Interviewer: The starting design is a nanobody against a DUF87 domain-containing protein from Thermoprotei.

Target sequence: MLKSFKILIIGDVRRGKTTLTSKLVDVLAQLCGEDRITVLDFAPDYGGVGSRVSIRSKVRILRPEGLKAPRLMARNCSELWDYVRVNRSLTEEALRKYMSDPTPVLVINDLSIHLHTGDLSLLLKVMELPVLFIANSYYGDTLRDDCGLSDIERKTVEELMSRVDYIWRL

Starting nanobody: QVQLVESGGGLVRPGGSLRLSCAASGSIDSFPLMGWYRQAPGKQRELVARIFRSGLTNYADSVKGRFTISRDNAKNAVYLQMNSLKPEDTAVYYCNALDLDDDDGDYWGQGTQVTVSS

Modelled complex:
Amino acid sequence: MLKSFKILIIGDVRRGKTTLTSKLVDVLAQLCGEDRITVLDFAPDYGGVGSRVSIRSKVRILRPEGLKAPRLMARNCSELWDYVRVNRSLTEEALRKYMSDPTPVLVINDLSIHLHTGDLSLLLKVMELPVLFIANSYYGDTLRDDCGLSDIERKTVEELMSRVDYIWRL
Amino acid sequence: QVQLVESGGGLVRPGGSLRLSCAASGSIDSFPLMGWYRQAPGKQRELVARIFRSGLTNYADSVKGRFTISRDNAKNAVYLQMNSLKPEDTAVYYCNALDLDDDDGDYWGQGTQVTVSS
């Protein structure tokens, strides 16, 4: 019971990852208590695409402001990588805030926003703190770019797949 | 609901150029991602080029440097400029629009034939 059980939900756009994640949080809140769950919501502030979690339960939600959708908002590769760097700073702040006051259940919506740098080191530390870790991540072909982001994202998600206990492909 | 109508296909000699147009029946602002796909006889449909609402683009390796996708949101149109055409580019070319907010928001045109031969 001291070892973290880790679930990664993956799929392309519009496969229901956020809806499933939201429902799982509400079920877990009923089963183990709202005060035992933290949600990190990394959905970007991009109109019509930021599928933020819709949770009825009163769990702790950390939702950074100013997250970008790099491929959907950038006009060129330089701007795309600027957005990736801004996002990384914001997601790291949320992850460190969780580390300072951890809960037995950690849920992350839109984890790929953190993964765009290819660096898993902070996430791997954070994943060991809860007894149950659940995250969803984009994994698909729809949001391809020629800036190298999709290649890093795919490789990094695939590496993360080897570090979890269950992969839920949608 | 939107309808997509392709035009500009035809017969061209190797090394020639064509410009495909995709006219949308309504605003394309709701489509953060539009693109061109192609299907040759006996082959699977394959990506040619994508363009995001922002103007960021993505190309298949086989067309990089020869094809240019562009988007005019004011005219509700997407274009594919095809230069240095090869016989291997012969296919039906389809316009695609994807509304990331709508589960049913994957729209396709009827296609336009491009034939590259001597």
């Amino acid at each position: 019971m001291l070892k973290s059980f880790k679930i990664l939900i993956i799929g392309d756009v519009r496969r229901g990852k956020t809806t499933l994640t939201s429902k799982l949080v509400d079920v877990l809140a009923q089963l183990c208590g709202e005060d035992r769950i933290t949600v990190l919501d990394f959905a970007p502030d991009y109109g019509g695409v930021g599928s933020r979690v819709s949770i009825r339960s009163k769990v702790r939600i950390l939702r950074p402001e100013g997250l970008k959708a790099p491929r959907l908002m950038a006009r060129n590769c330089s701007e795309l990588w600027d957005y990736v760097r801004v996002n990384r700073s914001l997601t790291e702040e949320a992850l460190r805030k969780y580390m300072s006051d951890p809960t037995p259940v950690l849920v992350i919506n839109d984890l790929s926003i953190h993964l765009h740098t290819g660096d898993l080191s902070l996430l791997l530390k954070v994943m060991e703190l809860p007894v149950l870790f659940i995250a969803n991540s984009y994994y698909g072909d729809t949001l391809r770019d020629d800036c190298g982001l999709s290649d890093i994202e795919r490789k990094t998600v695939e590496e993360l797949m080897s570090r979890v206990d269950y992969i839920w492909r949608l | 609901q939107v309808q997509l109508v392709e035009s500009g296909g035809g017969l061209v000699r190797p090394g020639g150029s064509l410009r495909l147009s995709c006219a949308a029946s309504g605003s394309i602002d709701s489509f953060p991602l539009m693109g061109w796909y192609r299907q040759a006889p006996g082959k699977q449909r394959e990506l040619v080029a994508r363009i995001f609402r922002s103007g960021l683009t993505n190309y298949a390796d086989s067309v990089k440097g020869r094809f240019t996708i562009s988007r005019d949101n004011a005219k509700n149109a997407v274009y594919l400029q095809m230069n240095s055409l090869k016989p291997e580019d012969t296919a039906v070319y389809y316009c695609n629009a994807l509304d990331l907010d709508d589960d049913d928001g994957d729209y396709w045109g009827q296609g336009t034939q491009v034939t590259v031969s001597s």

How does it sit?

Designer: Its CDR2 loop lies between the target's Arg71 to Asn76 stretch and its Asp141 to Asp146 loop, while CDR3 reaches target Val13, Arg14 and Val49. Numbering is sequential along each chain, not an antibody scheme. All structures and binding effects here are predicted, not measured.

Interviewer: Mutations are always in the binder, each mutant judged against the best design so far, the reference. Take leucine 56 to tyrosine and asparagine 58 to serine. Leu56 touches target Arg71 and Asn76; Asn58 lies along target Arg144 to Asp146, hydrogen bonding to Asp146. True or false: predicted binding weakens.

Designer: True, greatly, and no reliable pose emerges. Tyrosine may crowd its site, or serine may fall short of the loop.

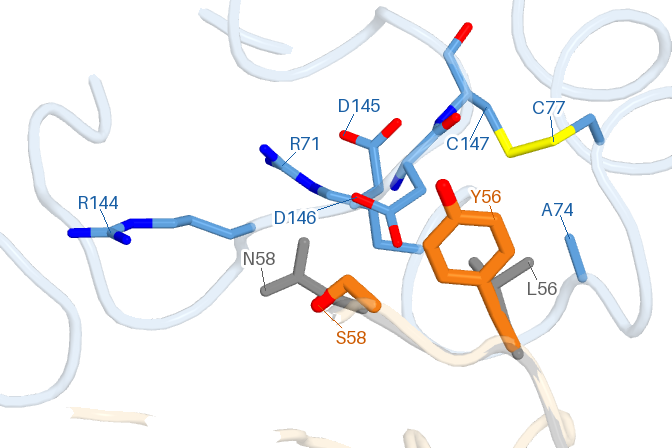
Leucine 56 to tyrosine and asparagine 58 to serine, overlaid on the earlier pose near Arg71 and Asp146, with old side chains gray, new ones orange and target residues blue. Only one of the repeated predictions is pictured each time, with dashes for its possible hydrogen bonds; some don't hold up in repeat predictions, and the text doesn't count them.

Interviewer: Arginine 50 to serine, with tyrosine 59 to phenylalanine. Arg50 hydrogen bonds to the backbone of target Asp141 and Thr142; Tyr59's backbone bonds to target Asp146. Tighter or looser in the prediction?

Designer: Far looser, with no dependable placement. Phenylalanine keeps the same backbone, so I suspect the loss of arginine's reach.

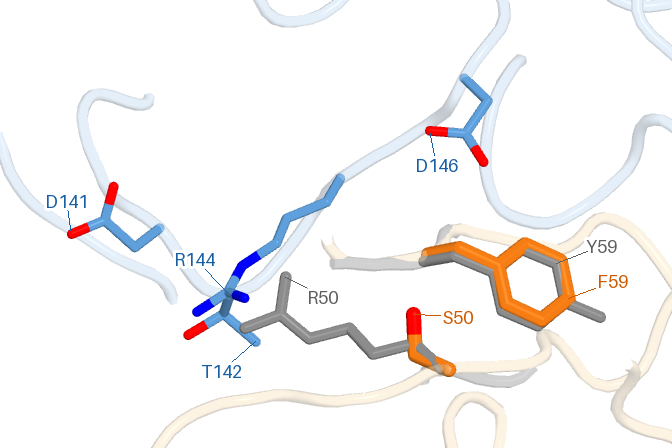
Arginine 50 to serine and tyrosine 59 to phenylalanine, beside Asp141, Thr142 and Asp146.

Interviewer: Leucine 56 to isoleucine and asparagine 58 to tyrosine, from those same starting contacts. Does the modelled complex tighten or loosen?

Designer: It tightens, and this becomes the reference. Ile56 meets target Ala74, Asn76 and Cys147, Tyr58 covers target Arg144 to Asp146, and binder Thr57 gains a backbone bond with Asp146. The branched chain and broad ring probably fit these surfaces better.

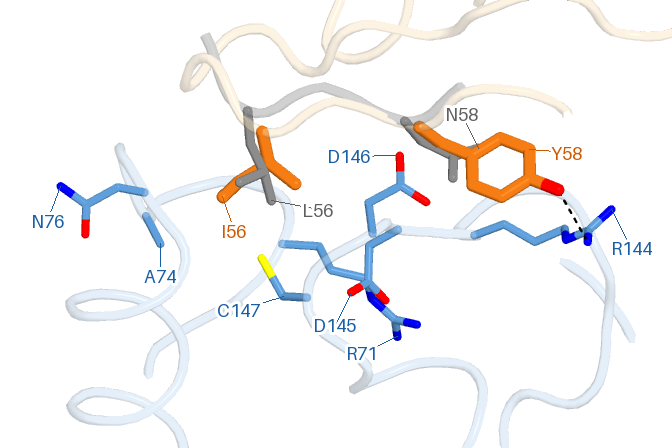
Leucine 56 to isoleucine and asparagine 58 to tyrosine, among Ala74, Asn76 and Arg144 to Cys147.

Interviewer: Tyrosine 58 to asparagine, removing that ring, with aspartate 102 to proline. Asp102's backbone bonds to target Arg14. True or false: predicted binding weakens.

Designer: True. Asn58 regains its bond to target Asp146 but offers less surface, and Pro102 only grazes Arg14. Either could explain it.

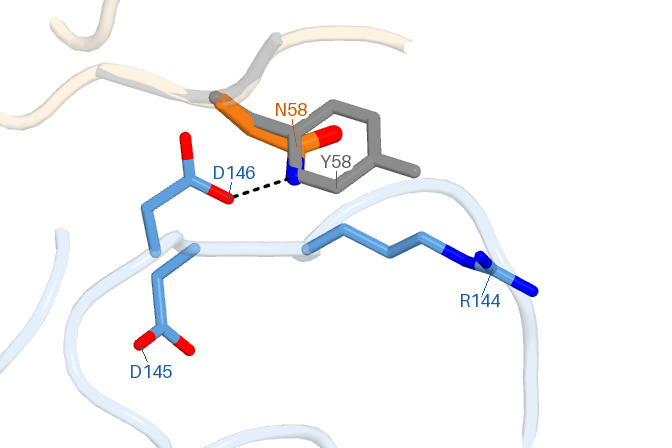
Tyrosine 58 to asparagine, beside Arg144, Asp145 and Asp146.

Interviewer: Phenylalanine 52 to threonine and arginine 53 to serine. Phe52 rests against target Arg71, Leu72 and Leu143; Arg53 now just brushes target Tyr46. Tighter or looser, as computed?

Designer: Tighter, so both carry forward. Thr52 still contacts Arg71 and Leu72 and adds a hydrogen bond to Arg71's backbone. Ser53 makes little contact, but binder Ile56 now reaches target Arg71 and Leu80. Smaller side chains may let CDR2 settle closer.

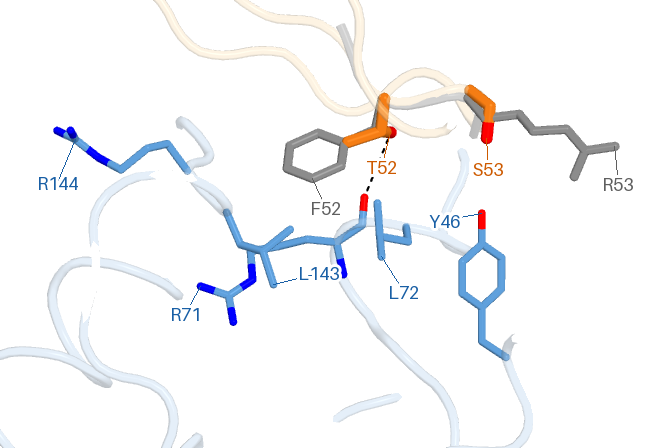
Phenylalanine 52 to threonine and arginine 53 to serine, near Tyr46, Arg71 and Leu72.

Interviewer: Serine 54 to valine and aspartate 103 to leucine. Ser54 bonds to the backbone of target Leu72 and Ala74 and touches Met73; Asp103 skims target Arg14. Does the modelled complex tighten or loosen?

Designer: It loosens sharply, leaving no trustworthy pose. Valine may be too bulky against that backbone, though the leucine could contribute.

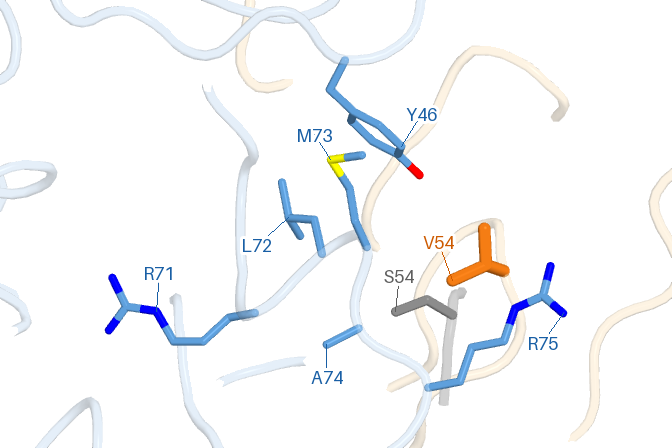
Serine 54 to valine, beside Leu72, Met73 and Ala74.

Interviewer: Glycine 55 to proline and tyrosine 58 to arginine. Gly55 grazes target Ala74 and Arg75; Tyr58 now hydrogen bonds to target Arg144 and contacts Asp145. True or false: predicted binding weakens.

Designer: True, by a lot, and the placement is uncertain. Proline could distort the CDR2 turn, and arginine could repel Arg144.

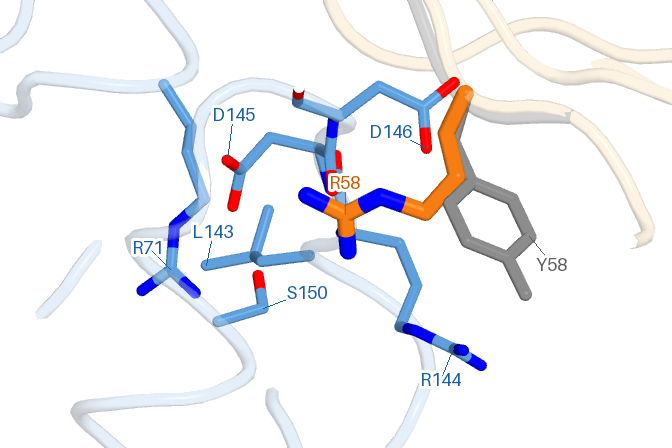
Tyrosine 58 to arginine, overlaid on the earlier pose near Arg144 to Asp146.

Interviewer: Leucine 33 to tyrosine and aspartate 101 to tryptophan. Leu33 touches target Leu72; Asp101 bonds to target Gly48's backbone. Tighter or looser in the prediction?

Designer: Much looser. Tyr33 adds target Leu143 and a bond to Arg144's backbone, and Trp101 meets target Tyr46 and Val49. But binder Ile56 loses target Arg71 and binder Leu100 loses Val49, so the rings may displace their neighbours.

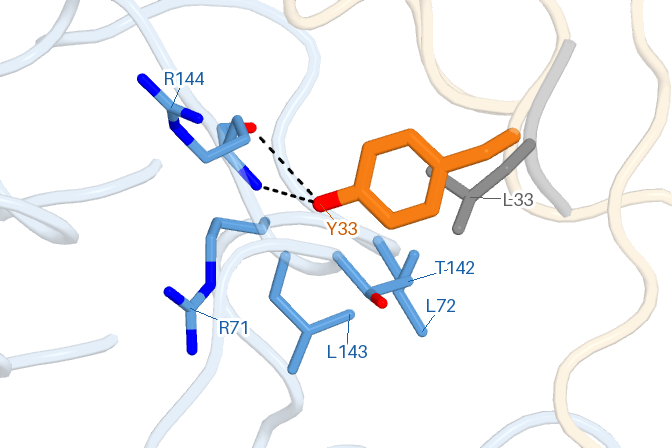
Leucine 33 to tyrosine, near Leu72, Leu143 and Arg144.

Interviewer: Serine 53 to arginine and isoleucine 56 to leucine. Ser53 brushes target Tyr46 and Leu72; Ile56 nestles among target Arg71, Ala74, Asn76, Leu80 and Asp145. Does the modelled complex tighten or loosen?

Designer: It loosens. Arg53 bonds to Tyr46, but Leu56 keeps only Arg71 and Asn76, and binder Thr52 and Thr57 lose their bonds to the target backbone. CDR2 seems less well seated.

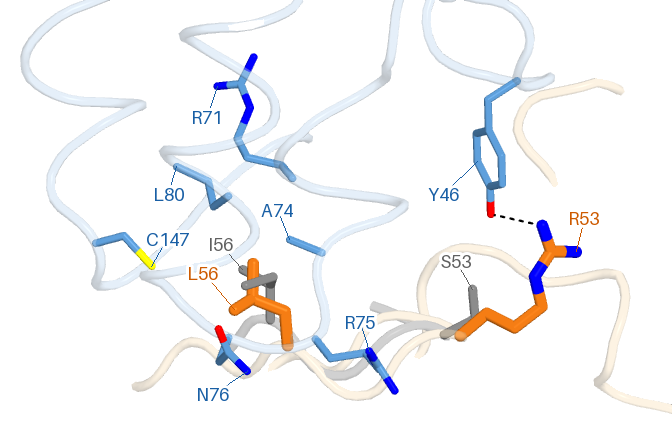
Serine 53 to arginine and isoleucine 56 to leucine, near Tyr46, Arg71 and Asn76.

Interviewer: Isoleucine 56 to leucine again, now with serine 54 to glycine, removing the hydroxyl beside target Leu72 and Ala74. True or false: predicted binding weakens.

Designer: True. Gly54 bonds backbone to backbone with Leu72, but Leu56 misses target Ala74, Leu80 and Asp145, and binder Thr57's bond goes again. That repetition points toward leucine's shape.

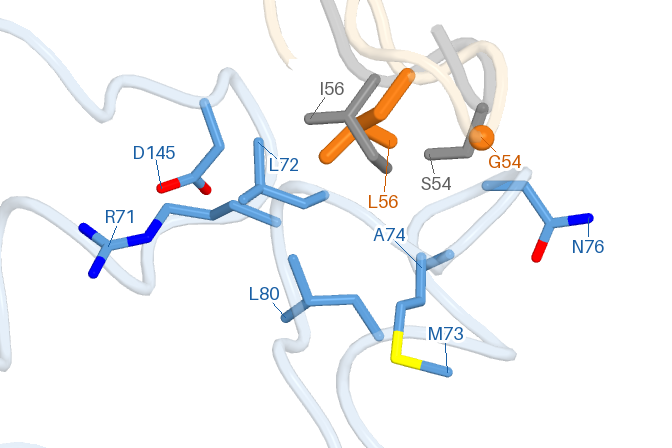
Serine 54 to glycine and isoleucine 56 to leucine, near Leu72, Ala74 and Leu80.

Interviewer: Tyrosine 58 to proline and leucine 98 to isoleucine. Tyr58 holds target Arg144 and Asp145; Leu98 hardly reaches target Thr142. Tighter or looser, as computed?

Designer: Far looser, without a credible pose. Proline probably both sacrifices the ring's contacts and disturbs the strand, though it isn't tested alone.

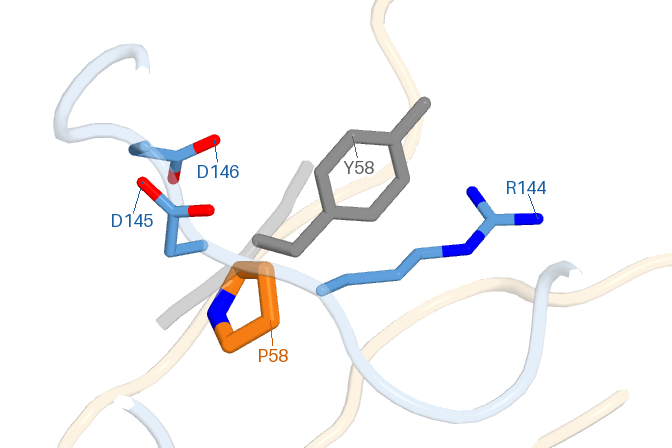
Tyrosine 58 to proline, beside Arg144 to Asp146.

Interviewer: Proline 32 to alanine and serine 54 to glycine. Pro32 skims target Tyr46 and Leu72; Ser54 has its bonds to Leu72 and Ala74. Does the modelled complex tighten or loosen?

Designer: It tightens, giving a new reference. Ala32 stays peripheral, Gly54 bonds to Leu72's backbone, and binder Ser53 now does too. Binder Ile56 gains target Cys147, although CDR3 loses some contact. Glycine may allow a closer approach, but the credit could also be alanine's.

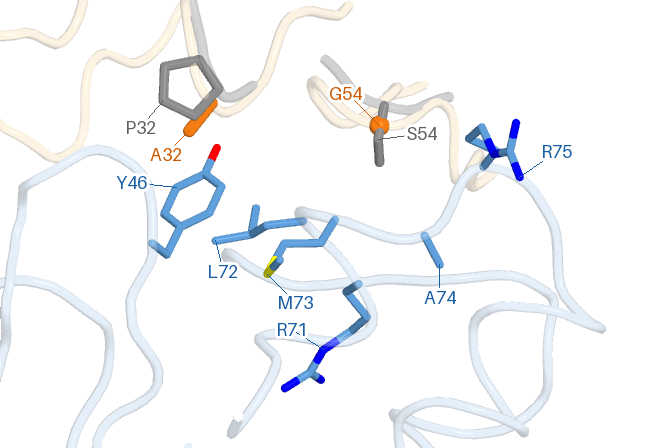
Proline 32 to alanine and serine 54 to glycine, near Tyr46 and Leu72.

Interviewer: Threonine 52 to glutamate and aspartate 103 to tyrosine. Thr52 bonds to target Arg71's backbone and touches Leu72; Asp103 grazes target Arg14. True or false: predicted binding weakens.

Designer: True, severely, with no reliable pose. Glutamate may bury a charge where threonine's hydroxyl fits; the tyrosine's share is unknown.

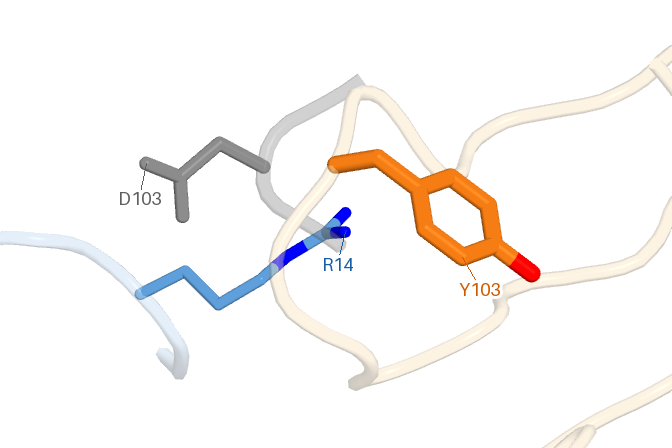
Aspartate 103 to tyrosine, overlaid on the earlier pose beside Arg14.

Interviewer: Isoleucine 56 to glycine and leucine 98 to glutamine. Ile56 fills the space between target Arg71, Leu80 and Cys147; Leu98 now leans on target Arg14. Tighter or looser in the prediction?

Designer: Much looser. Gln98 hydrogen bonds to Arg14, but Gly56 only brushes target Ala74 and Arg75, and binder Thr52 loses Arg71. The emptied pocket is the likely cost.

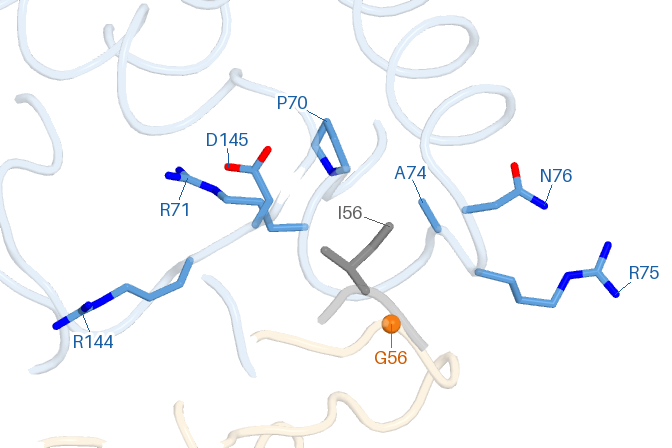
Isoleucine 56 to glycine, near Arg71, Ala74 and Arg75.

Interviewer: Aspartate 101 to serine and aspartate 103 to glycine. Asp101 touches target Val49; Asp103 skims target Arg14. Does the modelled complex tighten or loosen?

Designer: Neither, really, so the reference stays. The contacts are much the same, suggesting neither charge matters greatly.

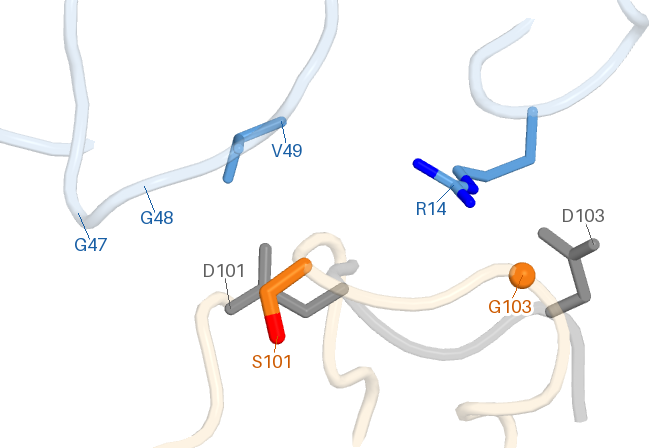
Aspartate 101 to serine and aspartate 103 to glycine, near Arg14 and Val49.

Interviewer: Leucine 33 to glycine and isoleucine 56 to threonine. Leu33 now rests on target Thr142, and Ile56 occupies its pocket. True or false: predicted binding weakens.

Designer: True, greatly, and no convincing pose remains. Both remove nonpolar surface, and threonine's branching may not be enough without isoleucine's bulk.

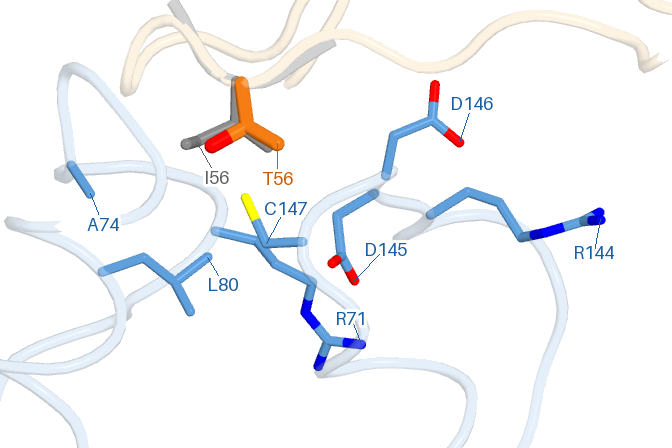
Isoleucine 56 to threonine, overlaid on the earlier pose near Arg71, Leu80 and Cys147.

Interviewer: Which design comes out best?

Designer: The one with Ala32, Thr52, Ser53, Gly54, Ile56 and Tyr58. It is predicted to bind far better than the start, with a confidently modelled interface.

Final sequence: QVQLVESGGGLVRPGGSLRLSCAASGSIDSFALMGWYRQAPGKQRELVARITSGGITYYADSVKGRFTISRDNAKNAVYLQMNSLKPEDTAVYYCNALDLDDDDGDYWGQGTQVTVSS

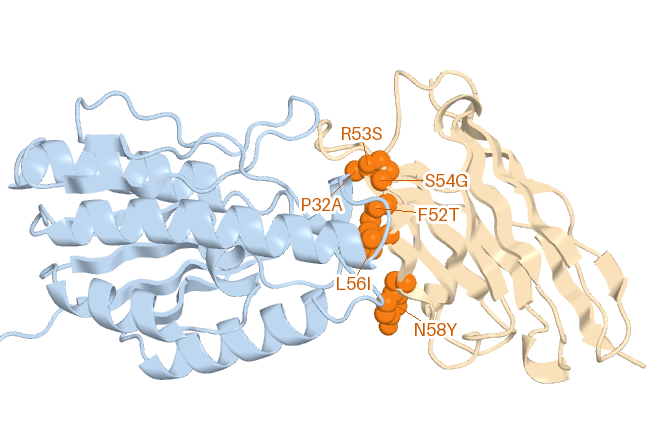
The final complex, target pale blue and binder pale orange, with side chains changed from the start as orange spheres.

Interviewer: What does this target want from a binder?

Designer: The predictions favor a compact CDR2: small residues at 52 to 54 bonding to the backbone of target Arg71 and Leu72, isoleucine at 56 filling the pocket by target Ala74, Leu80 and Cys147, and tyrosine at 58 against target Arg144. They favor keeping binder Arg50 and Leu33 by target Thr142, binder Lys64's salt bridge to target Asp146, and CDR3's backbone bonds to target Arg14. The binder's charges at 101 and 103 look dispensable.

Since the mutations come in pairs, the warnings are inferences: avoid proline at 55 or 58, bulk at 54, glutamate at 52, large rings at 33 and 101, and shrinking or reshaping Ile56.